Reading a nanobody interface on a bacterial MoaD/ThiS family protein

The target is a bacterial MoaD/ThiS family protein, from a family best known for small sulfur carriers with a ubiquitin-like fold. The binder is a nanobody, a single antibody domain that reaches its target mainly through three loops, CDR1 to CDR3. Every structure and every outcome below comes from computer prediction, not from a laboratory measurement.

Target sequence: MMARVEVQLPSVFTPIVAGRLAFALEAESLRAAWQALRRERPEVGLHLFDENGELRRHVLCFHNDRNSRWLQGGDAPLRDGDTLLFMQAVSGG

Starting design: QVQLQESGGGLVQAGGSLRLSCAASGNTSSITAMGWYRQAPGKEREFVAGILDGYPAYADSVKGRFTISRDNAKNTVYLQMNSLKPEDTAVYYCAAWLRLSLARYWGQGTQVTVSS

The predicted pose of the binder on its target:
């Protein structure tokens, strides 16, 4: 069953999404949501994911309050109203 | 600043191929990703393909037909367009994203026309 979740992007994405930093997405699981994002918003996906659909080294994704990198098995089911918050970790220049 | 120069556009029959090139000059060390957008008359400019650290991304409408590649030594991005369709007709714009802000620089555009 598909869940309707809210994606939230960091403010650095403002030029890419014309200021629309939050939007809805439908998917069954966290990993399916990442693939849907890559498919439906490929210019957003370019900056979040690598060739294999994994998060880029400096990108974080929180499913509600939980960092996706801490999930057992690397995936989780989604429920209506869940939030996927993407963040970019600060890196030294 | 960054300057982008496209080449390779033209008129081609449906089913044919074209290869677009885009060379970046100026402060190219500030560029993180390069890519291509297109704009048909009366439509919004739309994403076609991009490449970041060797990782390509494609719009669904071109996946399997177009291939993006980048020569970092030449600061040049390429778009190999195969199996062209009339709906691919557009002005193709090169884009480069800045590392820190993700602001985009744009090229002047090159016309691609696919006749049936």
């Amino acid at each position: 069953m598909m869940a309707r979740v809210e994606v939230q992007l960091p403010s650095v994405f403002t030029p890419i999404v014309a200021g629309r930093l939050a939007f809805a997405l439908e998917a069954e699981s966290l990993r399916a949501a990442w693939q849907a994002l890559r498919r439906e918003r490929p210019e957003v996906g370019l900056h979040l994911f690598d060739e294999n659909g994994e998060l880029r080294r400096h990108v974080l994704c929180f499913h509600n309050d939980r960092n996706s990198r801490w999930l057992q098995g690397g995936d989780a089911p989604l429920r209506d109203g869940d939030t996927l918050l993407f963040m970019q970790a600060v890196s030294g220049g | 600043q960054v300057q982008l120069q496209e080449s390779g556009g033209g008129l081609v029959q449906a089913g044919g191929s074209l290869r677009l090139s885009c060379a970046a000059s100026g402060n190219t060390s500030s560029i993180t990703a390069m890519g291509w957008y297109r704009q048909a008359p009366g439509k919004e400019r739309e994403f076609v393909a991009g490449i970041l650290d060797g990782y390509p991304a494609y719009a669904d409408s071109v996946k399997g037909r177009f291939t993006i590649s980048r020569d970092n030594a030449k600061n040049t991005v390429y778009l190999q367009m195969n199996s062209l369709k009339p709906e691919d007709t557009a002005v193709y714009y090169c884009a480069a994203w800045l590392r820190l802000s993700l602001a985009r620089y744009w090229g002047q555009g090159t016309q691609v026309t696919v006749s049936s």

Residues are numbered straight along each chain. The binder covers a surface built from two helical stretches of the target and the loop beside them. One stretch offers V12, F13, P15 and I16, which are mostly greasy. The other offers R39, P42, E43, L46 and H47, mixing charge with hydrophobic surface. The loop adds F49, D50 and E51, with R56 close by. In the starting model, CDR3 of the binder lies over the first stretch, with L102 at V12, F13, I16 and H47, W97 at I16, L46 and H47, and R104 paired with E43. CDR2 covers L46 and the acidic loop through L52, Y55 and A57. Framework residues Y37 and F47 rest against E43, and F47 also meets P42.

Each step below changes two or three binder residues at once. The baseline is the best design so far, and a step's changes are kept only if it ranks above that baseline.

1. What happens when CDR2 takes P56→I and CDR3 takes L102→A? Result: the pair ranks lower, and the baseline stays as it is. L102 covers V12, F13, I16 and H47 of the target; A102 keeps only V12 and picks up P15. I56 loses the slight contact P56 had with E51. Elsewhere, Y55 gains a hydrogen bond to target R38 and L52 gains one to R56 through its backbone, but A57 loses L46 and W97 loses I16. A likely reason is size, since alanine is too small to fill leucine's place on a greasy patch, though the two changes are not separated.

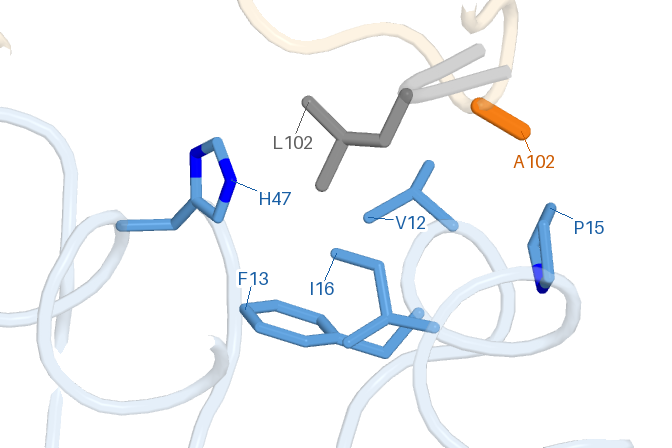
Close-up of L102→A, with the old side chain in gray, the new one in orange and target residues V12, F13, P15, I16 and H47 in blue. Throughout, dashed lines are the polar contacts of just the one model drawn; the discussion ignores those that don't recur across predictions.

2. How does the design respond to A33→Q in CDR1 together with I51→T in CDR2? Result: the pair is predicted to be strongly deleterious, and neither change is kept. In the baseline, A33 lightly touches L46 and H47 of the target, and I51 lightly touches L46. With both replaced, the model no longer settles on a trustworthy placement, so no new contacts can be read. Both changes bring polarity in beside L46, which may be the problem, but the step cannot say which one matters more.

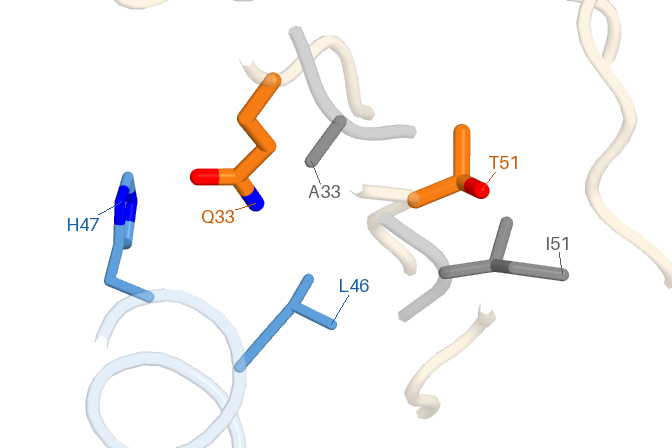
Close-up of A33→Q and I51→T beside target residues L46 and H47.

3. What do T32→D in CDR1 and G54→S in CDR2 do together? Result: the pair is predicted to be neutral, so the baseline does not move. T32 has no steady contact with the target, whereas D32 forms a salt bridge with R56. G54 only grazes E51, whereas S54 hydrogen-bonds to it, and A57 also comes to rest on P42. On paper this is a richer interface, yet the ranking hardly shifts. The contacts do not explain why.

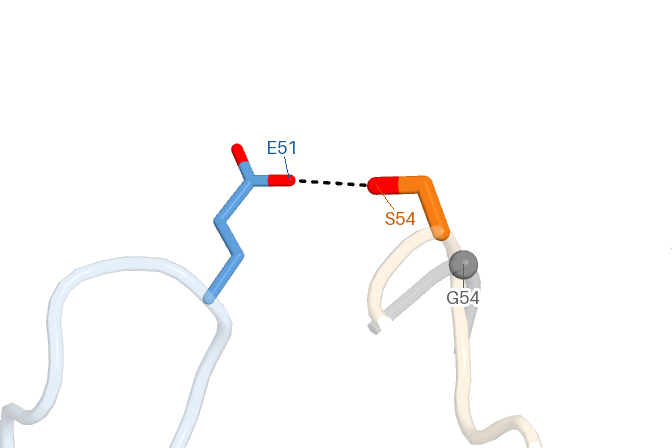
Close-up of G54→S next to target residue E51.

4. What if two neighbours in CDR2 change, Y55→T and P56→K? Result: the modelled interface improves, and both changes join the baseline. Y55 lies against D50 and E51 of the target. T55 stays against both, adds L46, and hydrogen-bonds to R56 and to E51, including E51's backbone. K56 has no steady contact, where P56 had only a slight one with E51. Around them, A57 gains P42 while W97 loses L46. Perhaps a small polar side chain simply suits this polar loop better than a bulky ring, although K56 arrived in the same step.

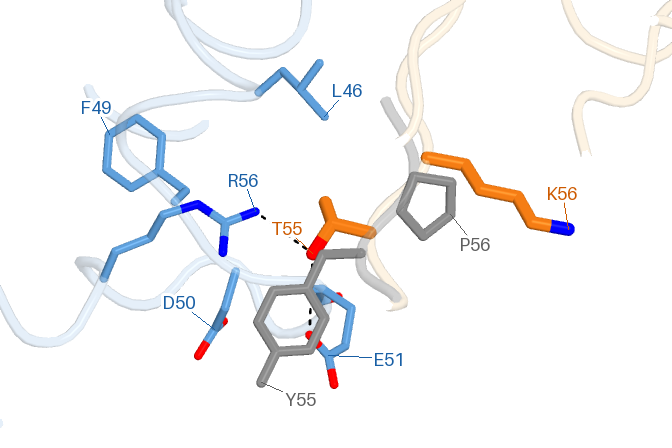
Close-up of Y55→T and P56→K, with target residues L46, F49, D50, E51 and R56.

5. In CDR2 of the new baseline, what follows from I51→T and T55→V? Result: this pair is expected to hurt, and the baseline is unchanged. V55 still lies against D50 and E51, but every hydrogen bond T55 made to E51 and R56 is gone, along with its contact to L46. T51 touches L46 as lightly as I51 did, and nearby L52 lets go of H47. Valine is close to threonine in size but has no hydroxyl, so the lost polarity is a reasonable suspect, with I51→T as a possible contributor.

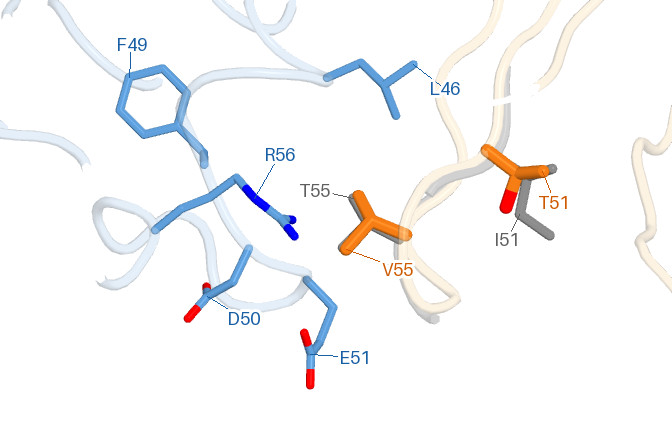
Close-up of T55→V and I51→T, with target residues L46, F49, D50, E51 and R56.

6. What becomes of the complex with T55→E in CDR2 and L102→T in CDR3? Result: it ranks far lower than the baseline, which stands. T55 bonds with E51 and R56 and rests on L46 and D50; L102 covers V12, F13, I16 and H47. The variant yields no dependable arrangement of the two chains, so what replaces those contacts is unknown. One plausible cause is charge, because glutamate puts a negative group beside the target's own D50 and E51. L102→T changed too, so the blame cannot be divided.

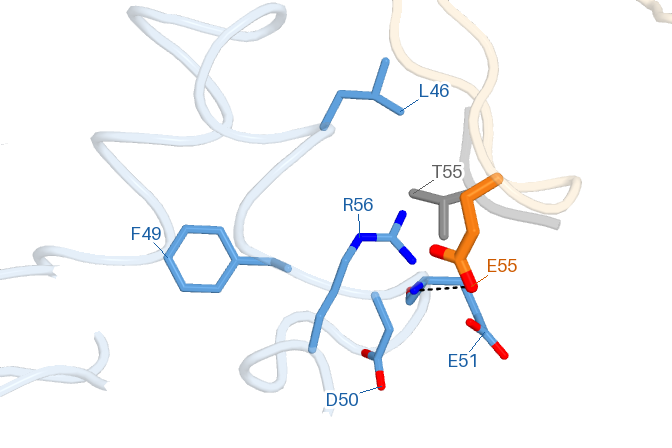
Close-up of T55→E, with target residues L46, F49, D50, E51 and R56.

7. How does CDR2 take I51→T alongside L52→W? Result: the modelled interface deteriorates badly, and both changes are dropped. L52 sits against L46, H47 and R56 of the target, while I51 brushes L46. The model cannot place the altered binder with any assurance. Tryptophan is much larger than leucine and may not fit a spot already in close contact with three target residues, though I51→T could share the responsibility.

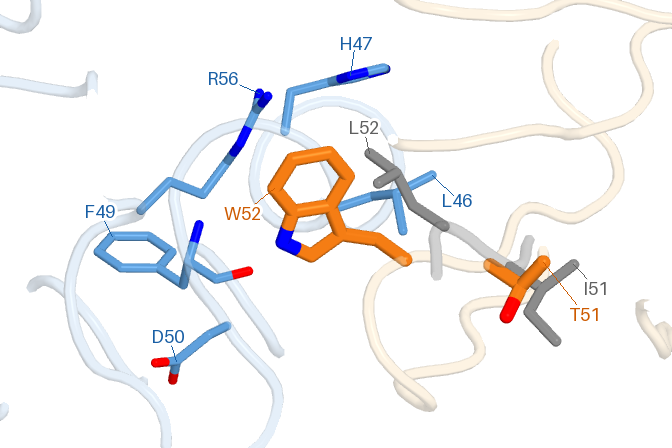
Close-up of L52→W and I51→T, with target residues L46, H47, F49, D50 and R56.

8. What is the effect of A57→Y in CDR2 with W97→N in CDR3? Result: the pair is predicted to be highly deleterious, and the baseline holds. A57 is a small residue resting on P42 and L46, and W97 is a broad one lying on I16 and H47. With the changes in place, the predicted complex is too uncertain to interpret. Trading tryptophan for asparagine gives up a large aromatic surface, which may well matter here, but the added bulk at 57 is not tested separately.

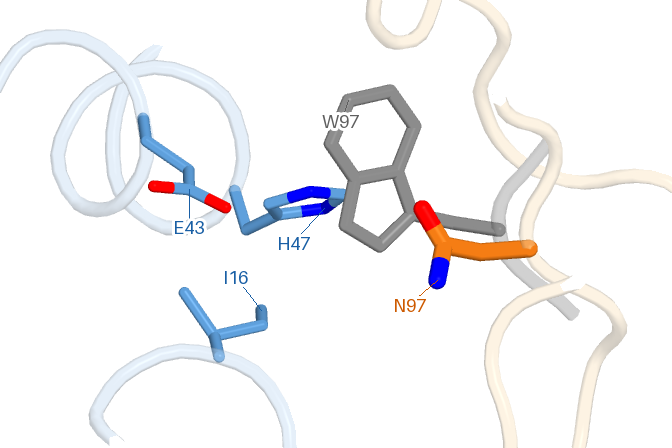
W97→N laid onto the earlier design's pose, with target residues I16, E43 and H47.

9. What do two ring-bearing replacements do, G50→Y in CDR2 and L102→F in CDR3? Result: the variant ranks far below the baseline and is not carried forward. G50 barely meets L46 of the target, and L102 fills the space along V12, F13, I16 and H47. No credible binding position emerges for the variant. Both new side chains are larger than the old ones, so crowding is a fair guess, without any sign of which position suffers.

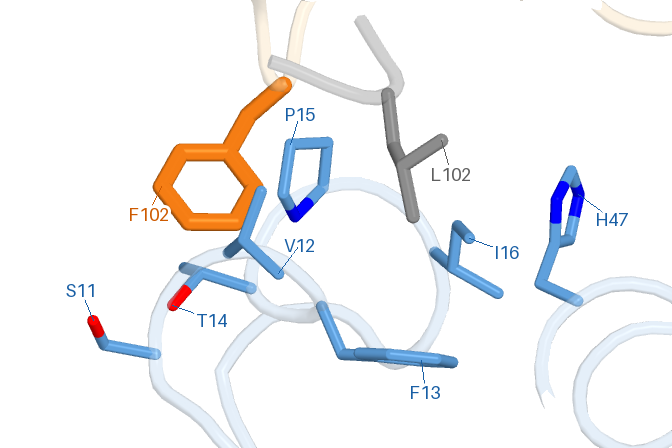
L102→F laid onto the earlier design's pose, with target residues S11, V12, F13, T14, P15, I16 and H47.

10. What happens with G54→S in CDR2, seen before in step 3, now joined by A103→E in CDR3? Result: the pair is predicted to be beneficial, and both changes enter the baseline. A103 only grazes P15 of the target, while E103 rests firmly against it. S54 touches E51 as lightly as G54 did. Next door, R104 gains contact with I16 as L102 loses it. The longer side chain at 103 probably helps by covering more of P15, although serine came with it.

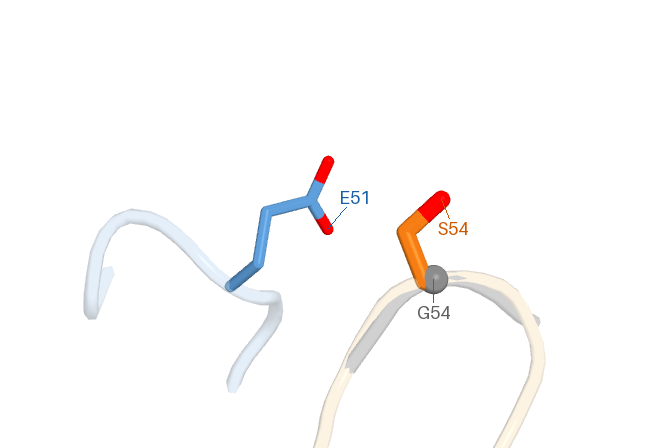
Close-up of G54→S next to target residue E51.

11. How does the design fare with three changes, T55→R in CDR2 plus W97→V and E103→V in CDR3? Result: the trio ranks far lower, and the baseline remains. R55 still meets D50 and E51, but T55's hydrogen bonds are gone and the new positive charge lies close to R56 of the target. V97 merely skims I16 and H47, losing W97's hydrogen bond to H47, and V103 slips back to a faint touch on P15. L102 swaps H47 for I16. Repulsion between like charges at R56 may contribute, but three changes at once leave the shares unknown.

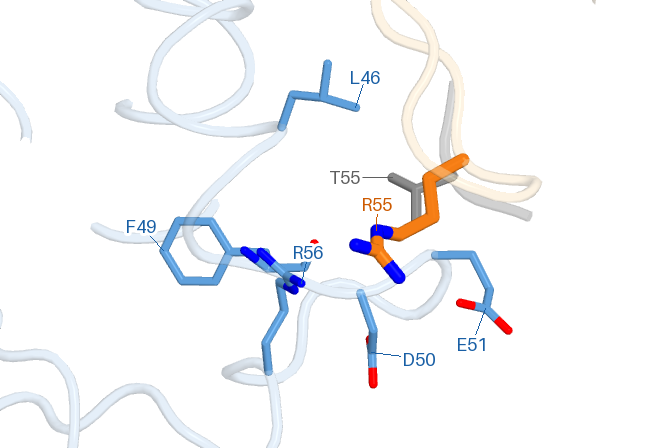
Close-up of T55→R, with target residues L46, F49, D50, E51 and R56.

12. What comes of G50→Y in CDR2, met earlier in step 9, when its partner is L100→I in CDR3? Result: the modelled interface deteriorates severely, and neither change is kept. G50 lightly touches L46 of the target, and L100 lightly touches V12. The variant leaves the model without a convincing pose. Leucine and isoleucine are alike in size and greasiness, so the bulky tyrosine looks the likelier culprit, but that remains an inference.

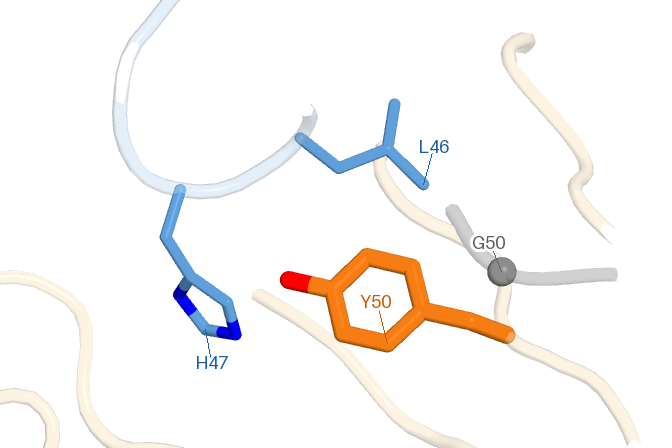
Close-up of G50→Y beside target residues L46 and H47.

13. What if Y58→V in CDR2 is combined with R104→Y in CDR3? Result: the pair is expected to hurt, and the baseline stays put. R104 pairs its charge with E43 of the target, hydrogen-bonds to the backbone of P15 and rests on I16. Y104 keeps only faint touches on P15 and I16. V58 grazes P42 just as Y58 did, and W97 loses its hydrogen bond to H47. The missing positive charge opposite E43 is the plainest explanation, though not an isolated one.

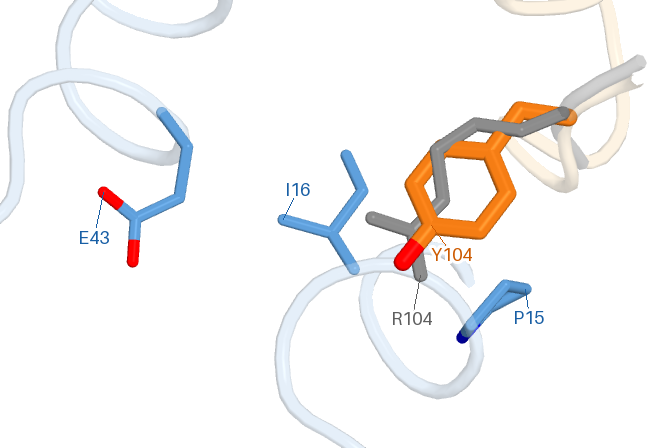
Close-up of R104→Y, with target residues P15, I16 and E43.

14. What do T28→V in CDR1 and L98→V with L100→G in CDR3 do? Result: the trio ranks higher, and all three changes are carried forward. Positions 28 and 98 have no steady target contact before or after, and G100 touches V12 as faintly as L100 did. Elsewhere, L102 regains I16 while W97 gives up its hydrogen bond to H47. These small shifts do not account for the gain, and no single change can be credited.

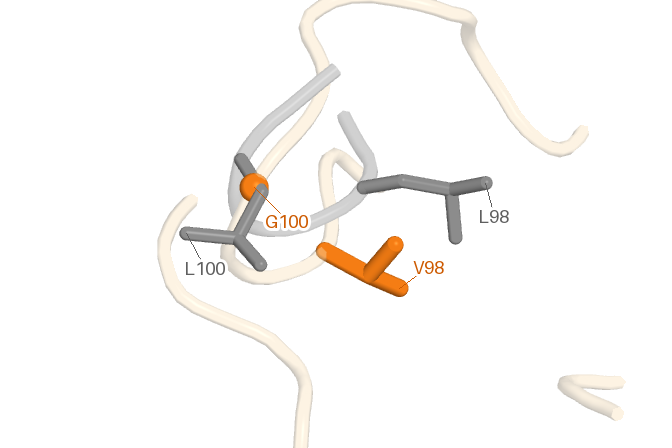
Close-up of L100→G and L98→V, with no target residue near enough to be drawn.

15. How does CDR2 respond to a near-swap of neighbours, I51→L and L52→I? Result: the pair is predicted to be deleterious, and the baseline is kept. I52 holds L46 and R56 of the target and even adds H47, while L51 touches L46 as lightly as I51 did. D53 gains a salt bridge with R56, and S54 trades its packing on E51 for a hydrogen bond. T55, however, loses L46. Most contacts survive or grow, so they do not explain the lower rank.

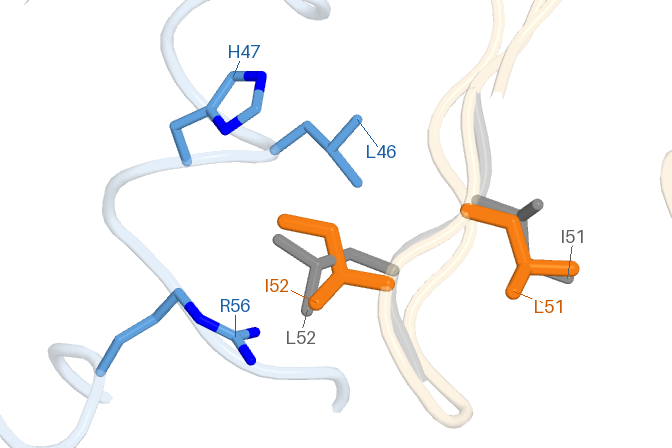
Close-up of L52→I and I51→L, with target residues L46, H47 and R56.

16. What is the outcome of two arginines, G50→R in CDR2 and L102→R in CDR3? Result: the variant ranks far lower, and the baseline is unchanged. G50 barely reaches L46 of the target, and L102 lies over V12, F13, I16 and H47. The prediction offers no reliable pose to examine. A charged side chain is poorly suited to the greasy surface L102 covers, which may be reason enough, though G50→R could also do harm.

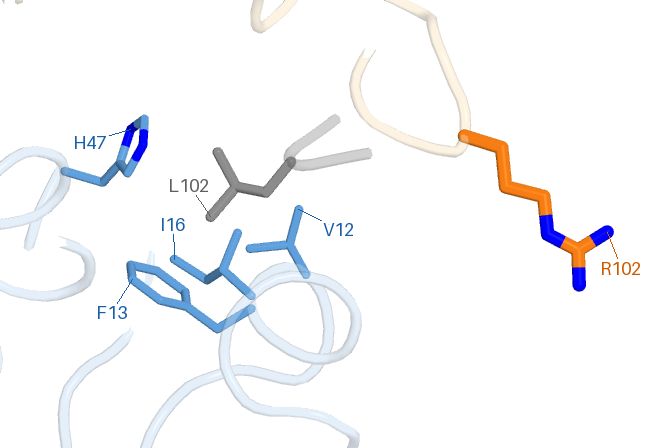
L102→R laid onto the earlier design's pose, with target residues V12, F13, I16 and H47.

The overall best is the design from step 14. It carries T28→V, G54→S, Y55→T, P56→K, L98→V, L100→G and A103→E, is predicted to be far better than the start, and has a confidently modelled interface.

Final design: QVQLQESGGGLVQAGGSLRLSCAASGNVSSITAMGWYRQAPGKEREFVAGILDSTKAYADSVKGRFTISRDNAKNTVYLQMNSLKPEDTAVYYCAAWVRGSLERYWGQGTQVTVSS

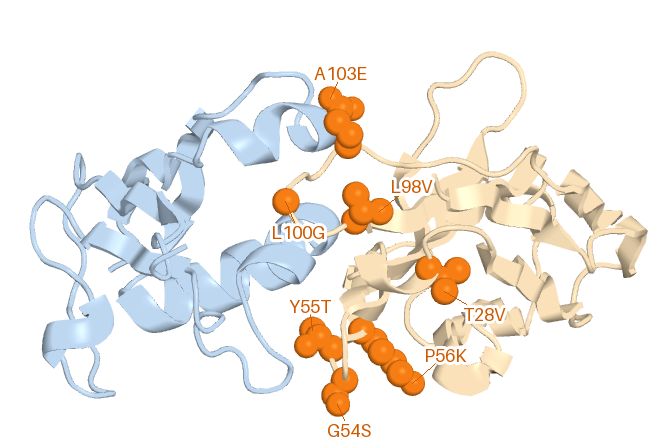
The whole final complex, with the target in pale blue, the binder in pale orange and the side chains that differ from the start as orange spheres.

What does this target want from a binder? The predictions favor a greasy side chain of leucine's size at 102, against V12, F13, I16 and H47. Alanine, threonine, phenylalanine and arginine all ranked lower there, though always alongside another change. They favor a small hydroxyl-bearing residue at 55, facing the acidic loop and R56; valine, glutamate and arginine fared worse, again in company. At 104 they favor a positive charge opposite E43, and at 103 a side chain long enough to cover P15. W97 is best left as a broad aromatic, although its hydrogen bond to H47 seems dispensable, since the best design lacks it.

Around L46, the advice is restraint. Leucine at 52, isoleucine at 51 and small residues at 33, 50 and 57 were part of every baseline, and each step that altered them ranked lower. Y37 and F47, which meet E43 and P42, were never changed, so their importance is only inferred from their contacts. Positions 28, 56, 98 and 100 hardly touch the target and accepted new residues, which makes them reasonable places for variation. Above all, the predictions warn against bulk near L46, and against negative charge beside D50 and E51 or positive charge crowding R56.